# Nanobody variants against a bacterial YCII-related domain-containing protein

Target sequence: MRYLCLIYGTDAQTSHFSAQDMDRYIHEHLDYDAHLQALGKLVAAEALQPAGTAVTVRMRNDKLSVTDGPFVETSEQLGGFYVVKADSDEEALQLAAGIPSARFSSIEVRKAFSISDSGDQGSGP

Starting nanobody, numbered sequentially along the chain: QLQLVESGGGLVQAGGSMRLSCAASRNIDNYVIGWHRQAPGKQRELVAKIYGGNTNYADSVKGRFTISRDNTKNTVYLQMNSLKVEDTAVYYCAAENGWFLWVYWGQGTQVTVSS

Predicted structure:
Amino acid sequence: MRYLCLIYGTDAQTSHFSAQDMDRYIHEHLDYDAHLQALGKLVAAEALQPAGTAVTVRMRNDKLSVTDGPFVETSEQLGGFYVVKADSDEEALQLAAGIPSARFSSIEVRKAFSISDSGDQGSGP
Amino acid sequence: QLQLVESGGGLVQAGGSMRLSCAASRNIDNYVIGWHRQAPGKQRELVAKIYGGNTNYADSVKGRFTISRDNTKNTVYLQMNSLKVEDTAVYYCAAENGWFLWVYWGQGTQVTVSS
């Protein structure tokens, strides 16, 4: 089963990071990615550019609209994601809790929905 | 490599106003730009940030400080009004480039508010 882990946070909490703090933070994530890969639990992970770099695309009545910025403007911003394989909701929560940024950010865990045809029920291999 | 240079600091009386500038060496459309400050003996803290048309402020400065940008000059400003002695700090301009990390930093400009 596949789960999406959306990392939301604020850059105010990292204002005090030294260069060494930043290096440690990055290396902790790289190490966790390798750990999940070794377990066969990592599908994808990406850090994202700041939300201000986003664009929002809409199609309404066959008309394209492109606006600068993310769809939702909030105090917490999407900063990255993981897609993981887990055998249960409980395991998915444990995998998300292991993401280093969970210590100061919020991780929204959501199970992937499988658009069925006759053999494909839920996320997973 | 993005370079950031602060200017506009100095001495000001309490209740006064001051405007800080942050000049960027290149286009900053892809960065969140923030003003941070560090008072003697304190942790560095985020004061205000801007990206796109969006601004955000620390509670301690809300209503007194205004962050803005001039896209044609690659420059971000911090207008500081109703200054208090507690606003005394070195003010830094910084840029975020993903994962909530402030990756590029200016050298800082001193702001001193006298009573």
């Amino acid at each position: 089963m596949r789960y999406l882990c959306l990392i939301y946070g604020t850059d105010a909490q990292t204002s005090h990071f030294s260069a060494q703090d930043m290096d440690r933070y990055i290396h902790e994530h790289l190490d966790y990615d390798a750990h999940l890969q070794a377990l066969g639990k990592l599908v994808a992970a990406e850090a994202l550019q700041p939300a201000g770099t986003a664009v929002t695309v809409r199609m309404r009545n066959d008309k394209l609209s492109v606006t600068d910025g993310p769809f939702v403007e909030t105090s917490e911003q999407l900063g990255g994601f993981y897609v993981v394989k887990a055998d249960s909701d409980e395991e998915a929560l444990q995998l998300a809790a292991g993401i280093p940024s969970a210590r100061f950010s919020s991780i929204e865990v959501r199970k992937a929905f499988s658009i069925s045809d006759s053999g494909d029920q839920g996320s997973g291999p | 490599q993005l370079q950031l240079v602060e200017s506009g600091g100095g001495l000001v009386q309490a209740g006064g106003s001051m405007r800080l500038s942050c000049a960027a060496s290149r286009n900053i459309d892809n960065y969140v730009i923030g003003w941070h400050r560090q008072a003697p003996g304190k942790q560095r803290e985020l004061v205000a940030k801007i990206y796109g048309g969006n601004t955000n402020y620390a509670d301690s400065v809300k209503g007194r400080f205004t962050i803005s940008r001039d896209n044609t000059k690659n420059t971000v400003y911090l207008q500081m009004n109703s200054l208090k002695v507690e606003d005394t700090a070195v003010y830094y301009c910084a840029a975020e480039n993903g994962w909530f990390l402030w990756v590029y930093w200016g050298q800082g400009t001193q702001v001193t508010v006298s009573s």

All structures and binding changes described here were predicted computationally, and none was measured.

## Step 1: W102Y

Trp102, in the nanobody's CDR3, lay against target Asp11 and hydrogen-bonded to its backbone. Replacing it with tyrosine appeared detrimental to predicted binding, so the starting design was kept. The variant could not be placed reliably on the target. Perhaps the smaller phenol ring could not reproduce both the packing and the hydrogen bond of the indole.

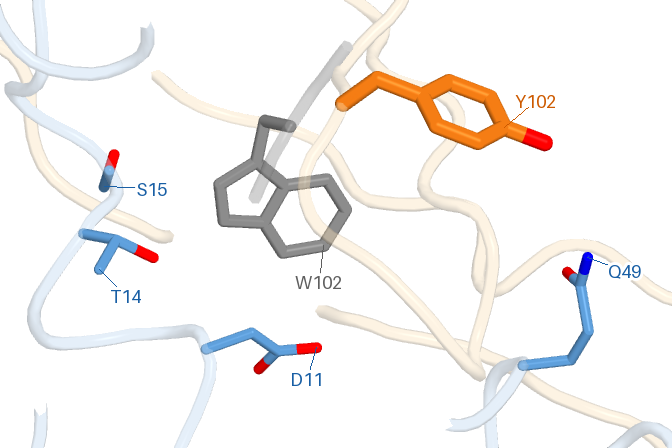
W102Y laid onto the earlier pose, with the old side chain gray, the new one orange, and target Asp11, Thr14, Ser15 and Gln49 blue. Dashes in these pictures mark polar contacts in a single prediction; the text follows the consensus of the predictions, so the two can differ.

## Step 2: N30D/Y31E/N97L

In CDR1, Asn30 grazed target Thr53 and Tyr31 made no lasting contact, while Asn97 in CDR3 brushed target Gln49 and Pro50. The prediction was that N30D/Y31E/N97L likely favored complex formation, and it became the best design so far.

Neither new acidic residue engaged the target, and Leu97 kept the same light contacts. Elsewhere, nanobody Tyr51 gained target Thr53, nanobody Val103 met target Met22, framework Leu46 shifted from target Ala12 to Asp11, and framework His36 lost target Ser15. These shifts do not clearly explain the gain, and no one substitution can be credited.

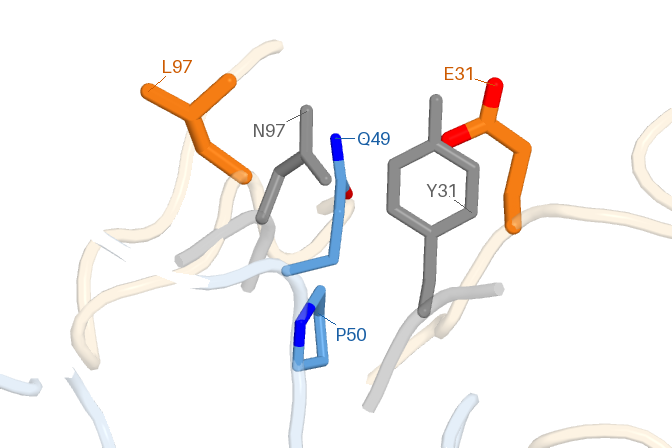
N97L and Y31E, shown with target Gln49 and Pro50.

## Step 3: L101F

Leu101 in CDR3 sat in a hydrophobic patch formed by target Phe17, Met22, Tyr25 and Ile26. With phenylalanine there, interaction with the target was predicted to be strongly disfavored, and leucine stayed. No dependable binding mode emerged. The patch probably selects for shape as well as hydrophobicity, fitting a branched side chain better than a larger, flat ring.

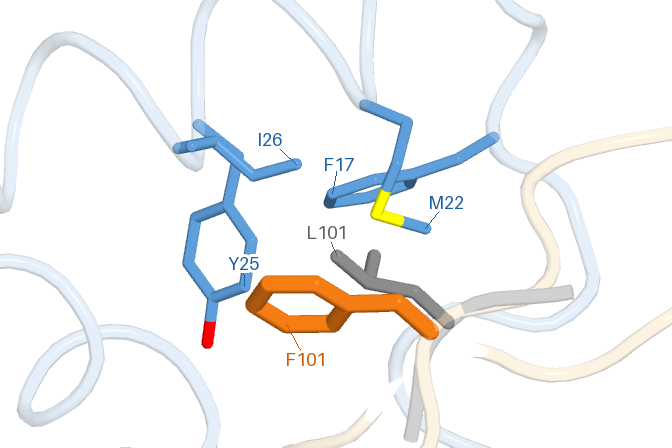
L101F with target Phe17, Met22, Tyr25 and Ile26.

## Step 4: F100Y

Phe100 in CDR3 rested against target Tyr8, Gly9, Thr14, Gln77 and Gly79, and its backbone hydrogen-bonded to Thr14. F100Y appeared highly detrimental to modelled binding and was dropped. The pose became uncertain, though only a hydroxyl had been added. The target's glycines let a ring lie close to its strands, where there may be no room for another atom, particularly a polar one.

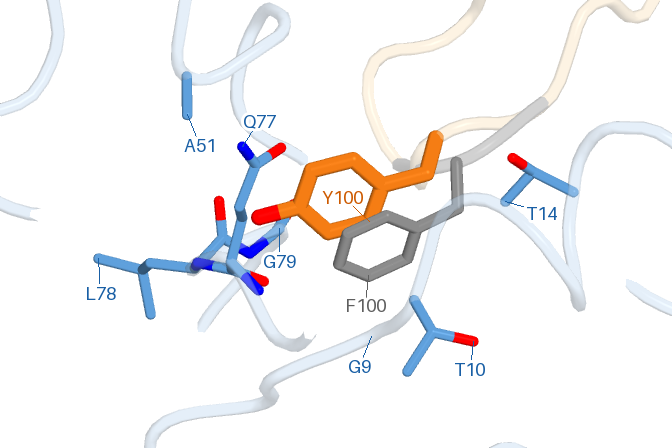
F100Y with target residues including Gly9, Thr14, Gln77 and Gly79.

## Step 5: E96N/L97V/F100Y

Here F100Y came with substitutions at two more CDR3 residues: Glu96, which touched target Pro50 and lay near Asp11, and the peripheral Leu97. By prediction, the combination likely disfavored complex formation severely, and it was not kept. There was no trustworthy pose to inspect. Since F100Y alone had caused a large loss, this says little about the other two.

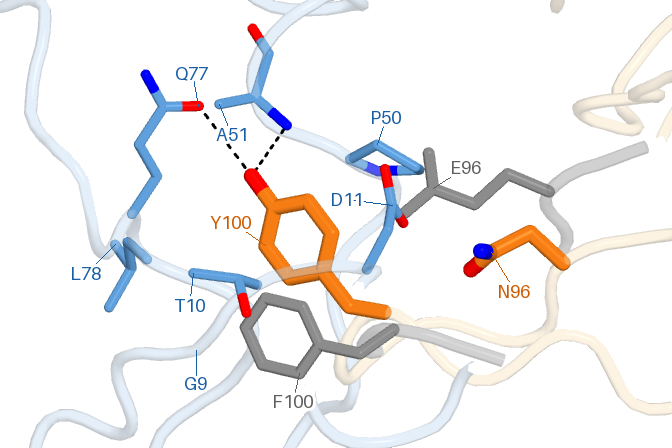
F100Y and E96N with target residues including Gly9, Asp11, Pro50 and Gln77.

## Step 6: Y51R/F100Q/L101Y

Tyr51 in CDR2 covered target Gly52 and Thr53, while nanobody Phe100 and Leu101 occupied the strand surface and the hydrophobic patch. Under Y51R/F100Q/L101Y, the computed interaction was heavily disfavored, leaving the step 2 design in place. The complex was poorly defined. Polar glutamine and bulky tyrosine plausibly spoiled neighboring nonpolar contacts, although their effects cannot be separated from the arginine's.

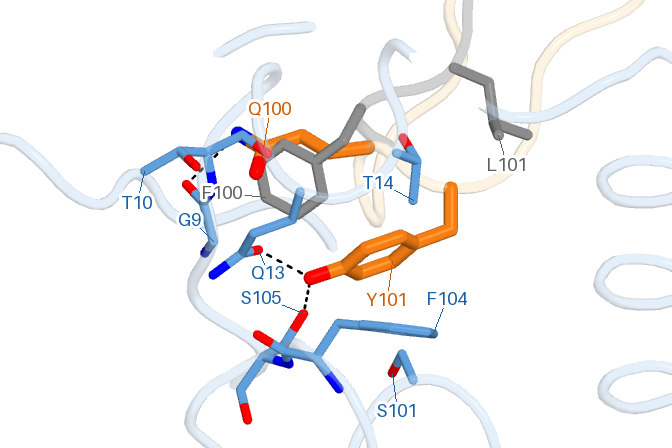
F100Q and L101Y with target residues including Gly9, Thr14 and Phe104.

## Step 7: K49I/L97T/W99R

Lys49 in CDR2 formed a salt bridge with target Asp11, and nanobody Leu97 skimmed target Gln49 and Pro50. Trp99 in CDR3 nestled among target Tyr25, Ile26, His29, Ala47 and Gly79, with a main-chain hydrogen bond to Leu48. K49I/L97T/W99R appeared very damaging to predicted binding and was set aside. No convincing pose remained. Losing the salt bridge or putting a charge in a largely nonpolar pocket could each have been responsible.

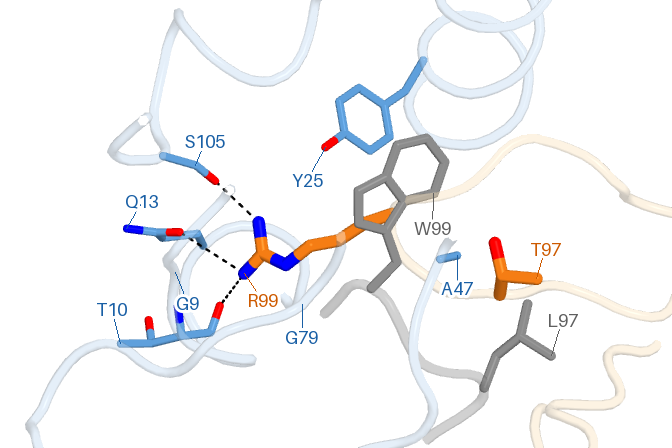
W99R and L97T with target residues including Tyr25, Ala47 and Gly79.

## Step 8: G53S/N54R/W99L

The pocket residue Trp99 changed along with two CDR2 residues: Gly53, which had no persistent contact, and Asn54, which grazed target Gly52 and Asp68. As modelled, G53S/N54R/W99L likely left complex formation about the same, and it was not carried forward.

Leu99 contacted target Ile7, Tyr25, His29 and Ala47, kept the main-chain bond to Leu48, and added a backbone hydrogen bond to Tyr25. Ser53 stayed clear of the target and Arg54 only brushed it, while framework His36 and Leu46 regained target Ser15 and Ala12. The pocket seems to accept a smaller hydrophobe, though the CDR2 substitutions could have masked a difference.

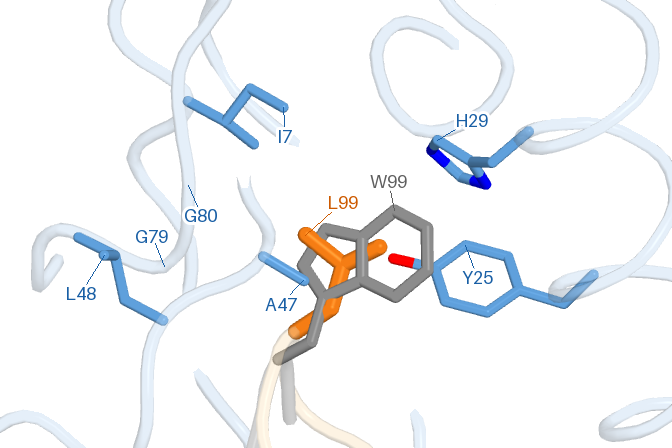
W99L with target residues including Ile7, Tyr25, His29, Ala47 and Leu48.

## Step 9: G98L

Gly98 in CDR3 passed lightly over target Leu48, Gln49 and Pro50. With leucine in its place, the interaction was predicted to be far less favorable, so glycine was retained. The variant found no well-defined position. A side chain here may collide with the target loop, or CDR3 may need a backbone conformation that glycine adopts most easily.

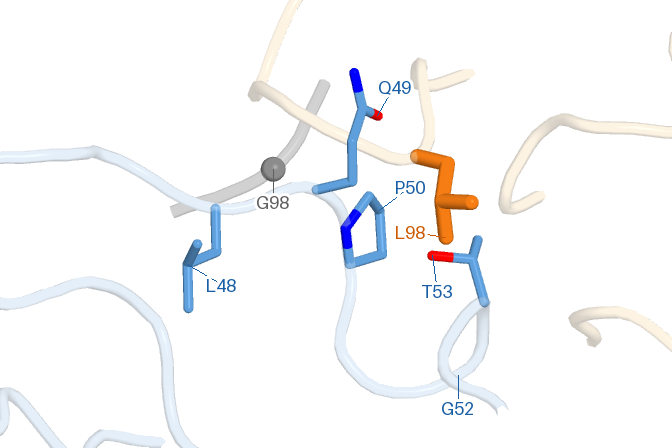
G98L laid onto the earlier pose, with target residues including Leu48, Gln49 and Pro50.

## Step 10: V103L

Val103, late in CDR3, leaned on target Met22. V103L appeared inconsequential for predicted binding, and valine stayed. Leucine touched the same methionine and nothing new, suggesting that its extra carbon added no useful packing.

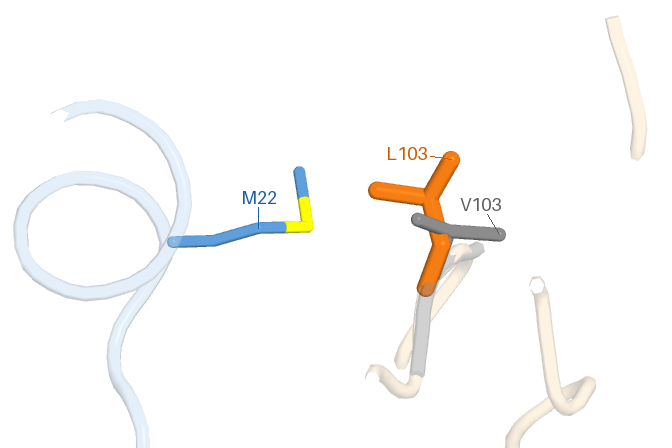
V103L with target Met22.

## Step 11: N56S/E96R/F100R

Asn56 in CDR2 had no stable contact, whereas nanobody Glu96 lay on target Pro50 and nanobody Phe100 on the strands. In the computed comparison, N56S/E96R/F100R likely disfavored complex formation by a wide margin, and it was discarded. Its pose was unreliable. Arginine seems a poor match for the close-fitting phenylalanine site, but the charge reversal at position 96 may also have contributed.

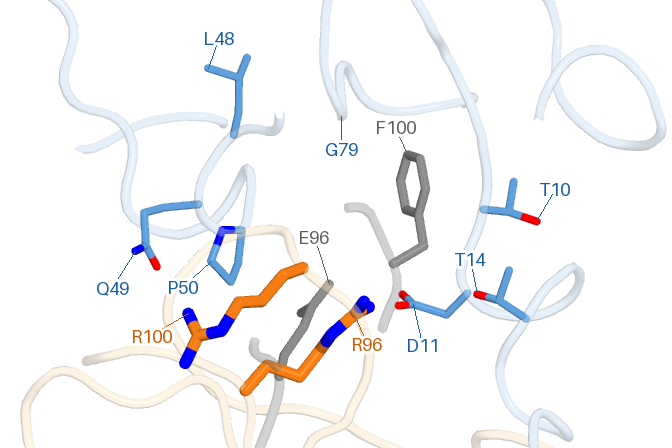
F100R and E96R laid onto the earlier pose, with target residues including Asp11, Thr14, Pro50 and Gly79.

## Step 12: E96G

Besides touching target Pro50, nanobody Glu96 held its negative charge close to that of target Asp11. Under E96G, which removed the side chain, the predicted interaction was strongly disfavored, and glutamate was kept. No clear pose survived. Any relief of repulsion was apparently outweighed, perhaps by lost packing or a more flexible CDR3.

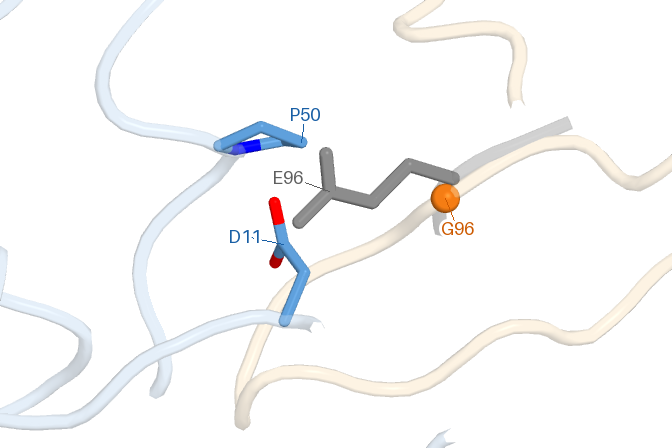
E96G with target Asp11 and Pro50.

## Step 13: Y51S/F100D/W102N

Small polar residues replaced three nanobody aromatics: Tyr51 on target Gly52 and Thr53, Phe100 on the strands, and Trp102, hydrogen-bonded to target Asp11. The set appeared severely detrimental to computed binding and was not adopted. The nanobody could not be positioned with any certainty, probably because so much packing surface had gone at once.

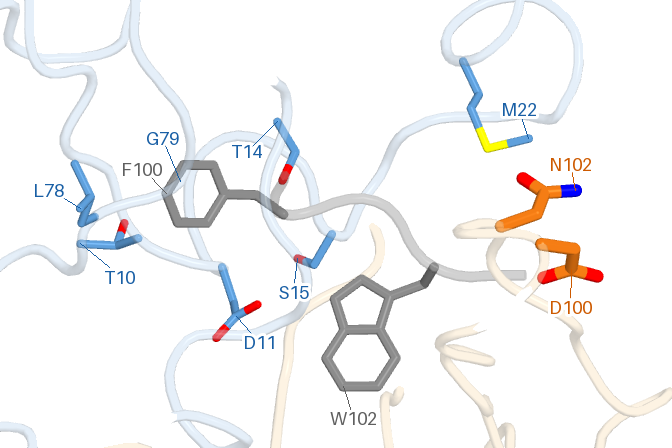
F100D and W102N laid onto the earlier pose, with target residues including Asp11, Thr14 and Gly79.

## Step 14: E96K

This substitution reversed the charge of nanobody Glu96, beside target Asp11 and Pro50. The prediction was that E96K likely disfavored complex formation greatly, so the step 2 design stood. There was no credible pose in which to look for a new salt bridge. Taken with E96G, this suggests that glutamate has a structural role that its target contacts do not fully reveal.

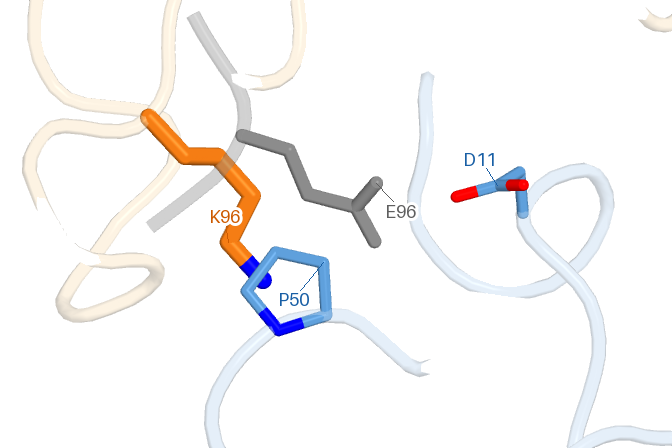
E96K laid onto the earlier pose, with target Asp11 and Pro50.

## Step 15: V103G

Glycine removed the side chain with which nanobody Val103 touched target Met22. Under V103G, the interaction was predicted to be much more favorable, and this became the best design so far.

Gly103 itself made no consistent contact. Framework His36, however, recovered its packing and hydrogen bond with target Ser15, and framework Leu46 moved from target Asp11 back to Ala12. Similar contacts had returned in step 8 without a gain, so they are unlikely to be the whole explanation. Since valine and leucine behaved alike, having no side chain may have let CDR3 settle more comfortably.

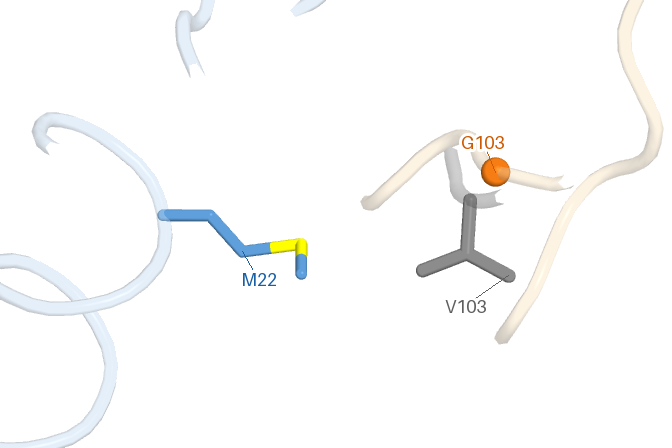
V103G with target Met22.

## Step 16: K49L

In the Gly103 design, nanobody Lys49 lay against target Asp11, formed a salt bridge with it, and hydrogen-bonded to target Gln77. K49L appeared highly detrimental to predicted binding, and lysine was retained. The binding mode became indeterminate. Leucine can make neither polar interaction, which probably explains the loss and is consistent with the isoleucine-containing variant of step 7.

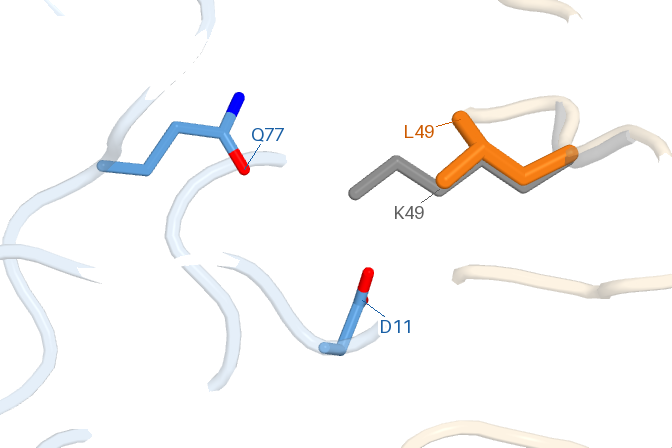
K49L laid onto the earlier pose, with target Asp11 and Gln77.

## Step 17: W99F

Nanobody Trp99 now filled the pocket lined by target Ile7, Tyr25, His29, Ala47, Gly79 and Gly80. Its side chain hydrogen-bonded to Tyr25, and its backbone to Tyr25 and Leu48. As modelled, W99F likely favored complex formation, and it was carried forward.

Phenylalanine kept the same packing partners and backbone bonds, giving up only the side-chain hydrogen bond. That bond was apparently dispensable, and the smaller ring may fit more easily, in keeping with the tolerance of leucine in step 8.

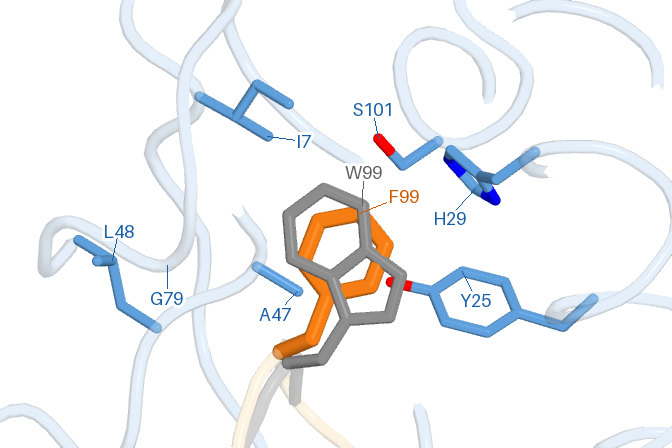
W99F with target residues including Ile7, Tyr25, His29, Ala47 and Leu48.

## The final design: N30D/Y31E/N97L/W99F/V103G

The best design overall combined steps 2, 15 and 17. It ranked far above the start in predicted binding, and its interface was modelled with confidence.

Final sequence: QLQLVESGGGLVQAGGSMRLSCAASRNIDDEVIGWHRQAPGKQRELVAKIYGGNTNYADSVKGRFTISRDNTKNTVYLQMNSLKVEDTAVYYCAAELGFFLWGYWGQGTQVTVSS

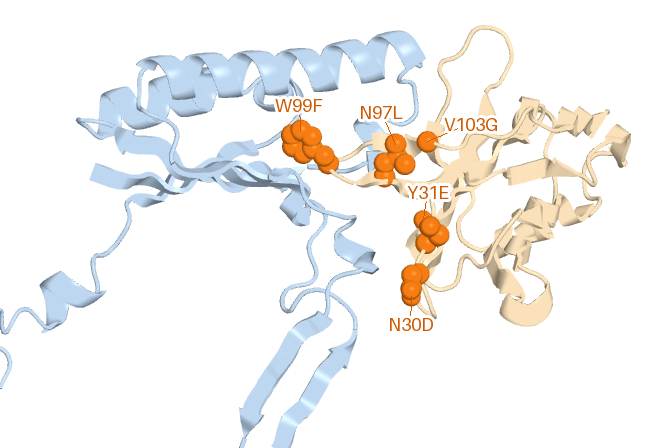
The final complex, with the target pale blue, the nanobody pale orange, and side chains that differ from the start as orange spheres.

## What this target wants from a binder

The predictions favor a closely fitted hydrophobic core in CDR3. Phe99 occupied the pocket around target Tyr25, His29 and Ala47, Phe100 lay on the strands at target Gly9 and Gly79, and Leu101 met the patch around target Phe17, Met22 and Ile26. Position 99 allowed some variation among hydrophobes, with phenylalanine best, whereas even Tyr100 or Phe101 was very costly. Variants that put a charge in this core all fared badly, though each carried other substitutions.

Around target Asp11, the predictions favor nanobody Lys49 for its salt bridge and Trp102 for its packing and hydrogen bond. They also favor keeping nanobody Glu96, despite the neighboring like charge. Framework His36, Gln43, Arg44 and Leu46 held the target stretch from Ala12 to Phe17, but were never varied.

Finally, the predictions favor glycine at nanobody positions 98 and 103, where the aliphatic side chains tried ranked far lower. Asp30, Glu31 and Leu97 are supported only as a set, with Leu97 reaching target Met22 in the final complex. The things to avoid are extra bulk in and beside the CDR3 core, loss of the salt bridge, and changing a charge merely because a like charge sits nearby.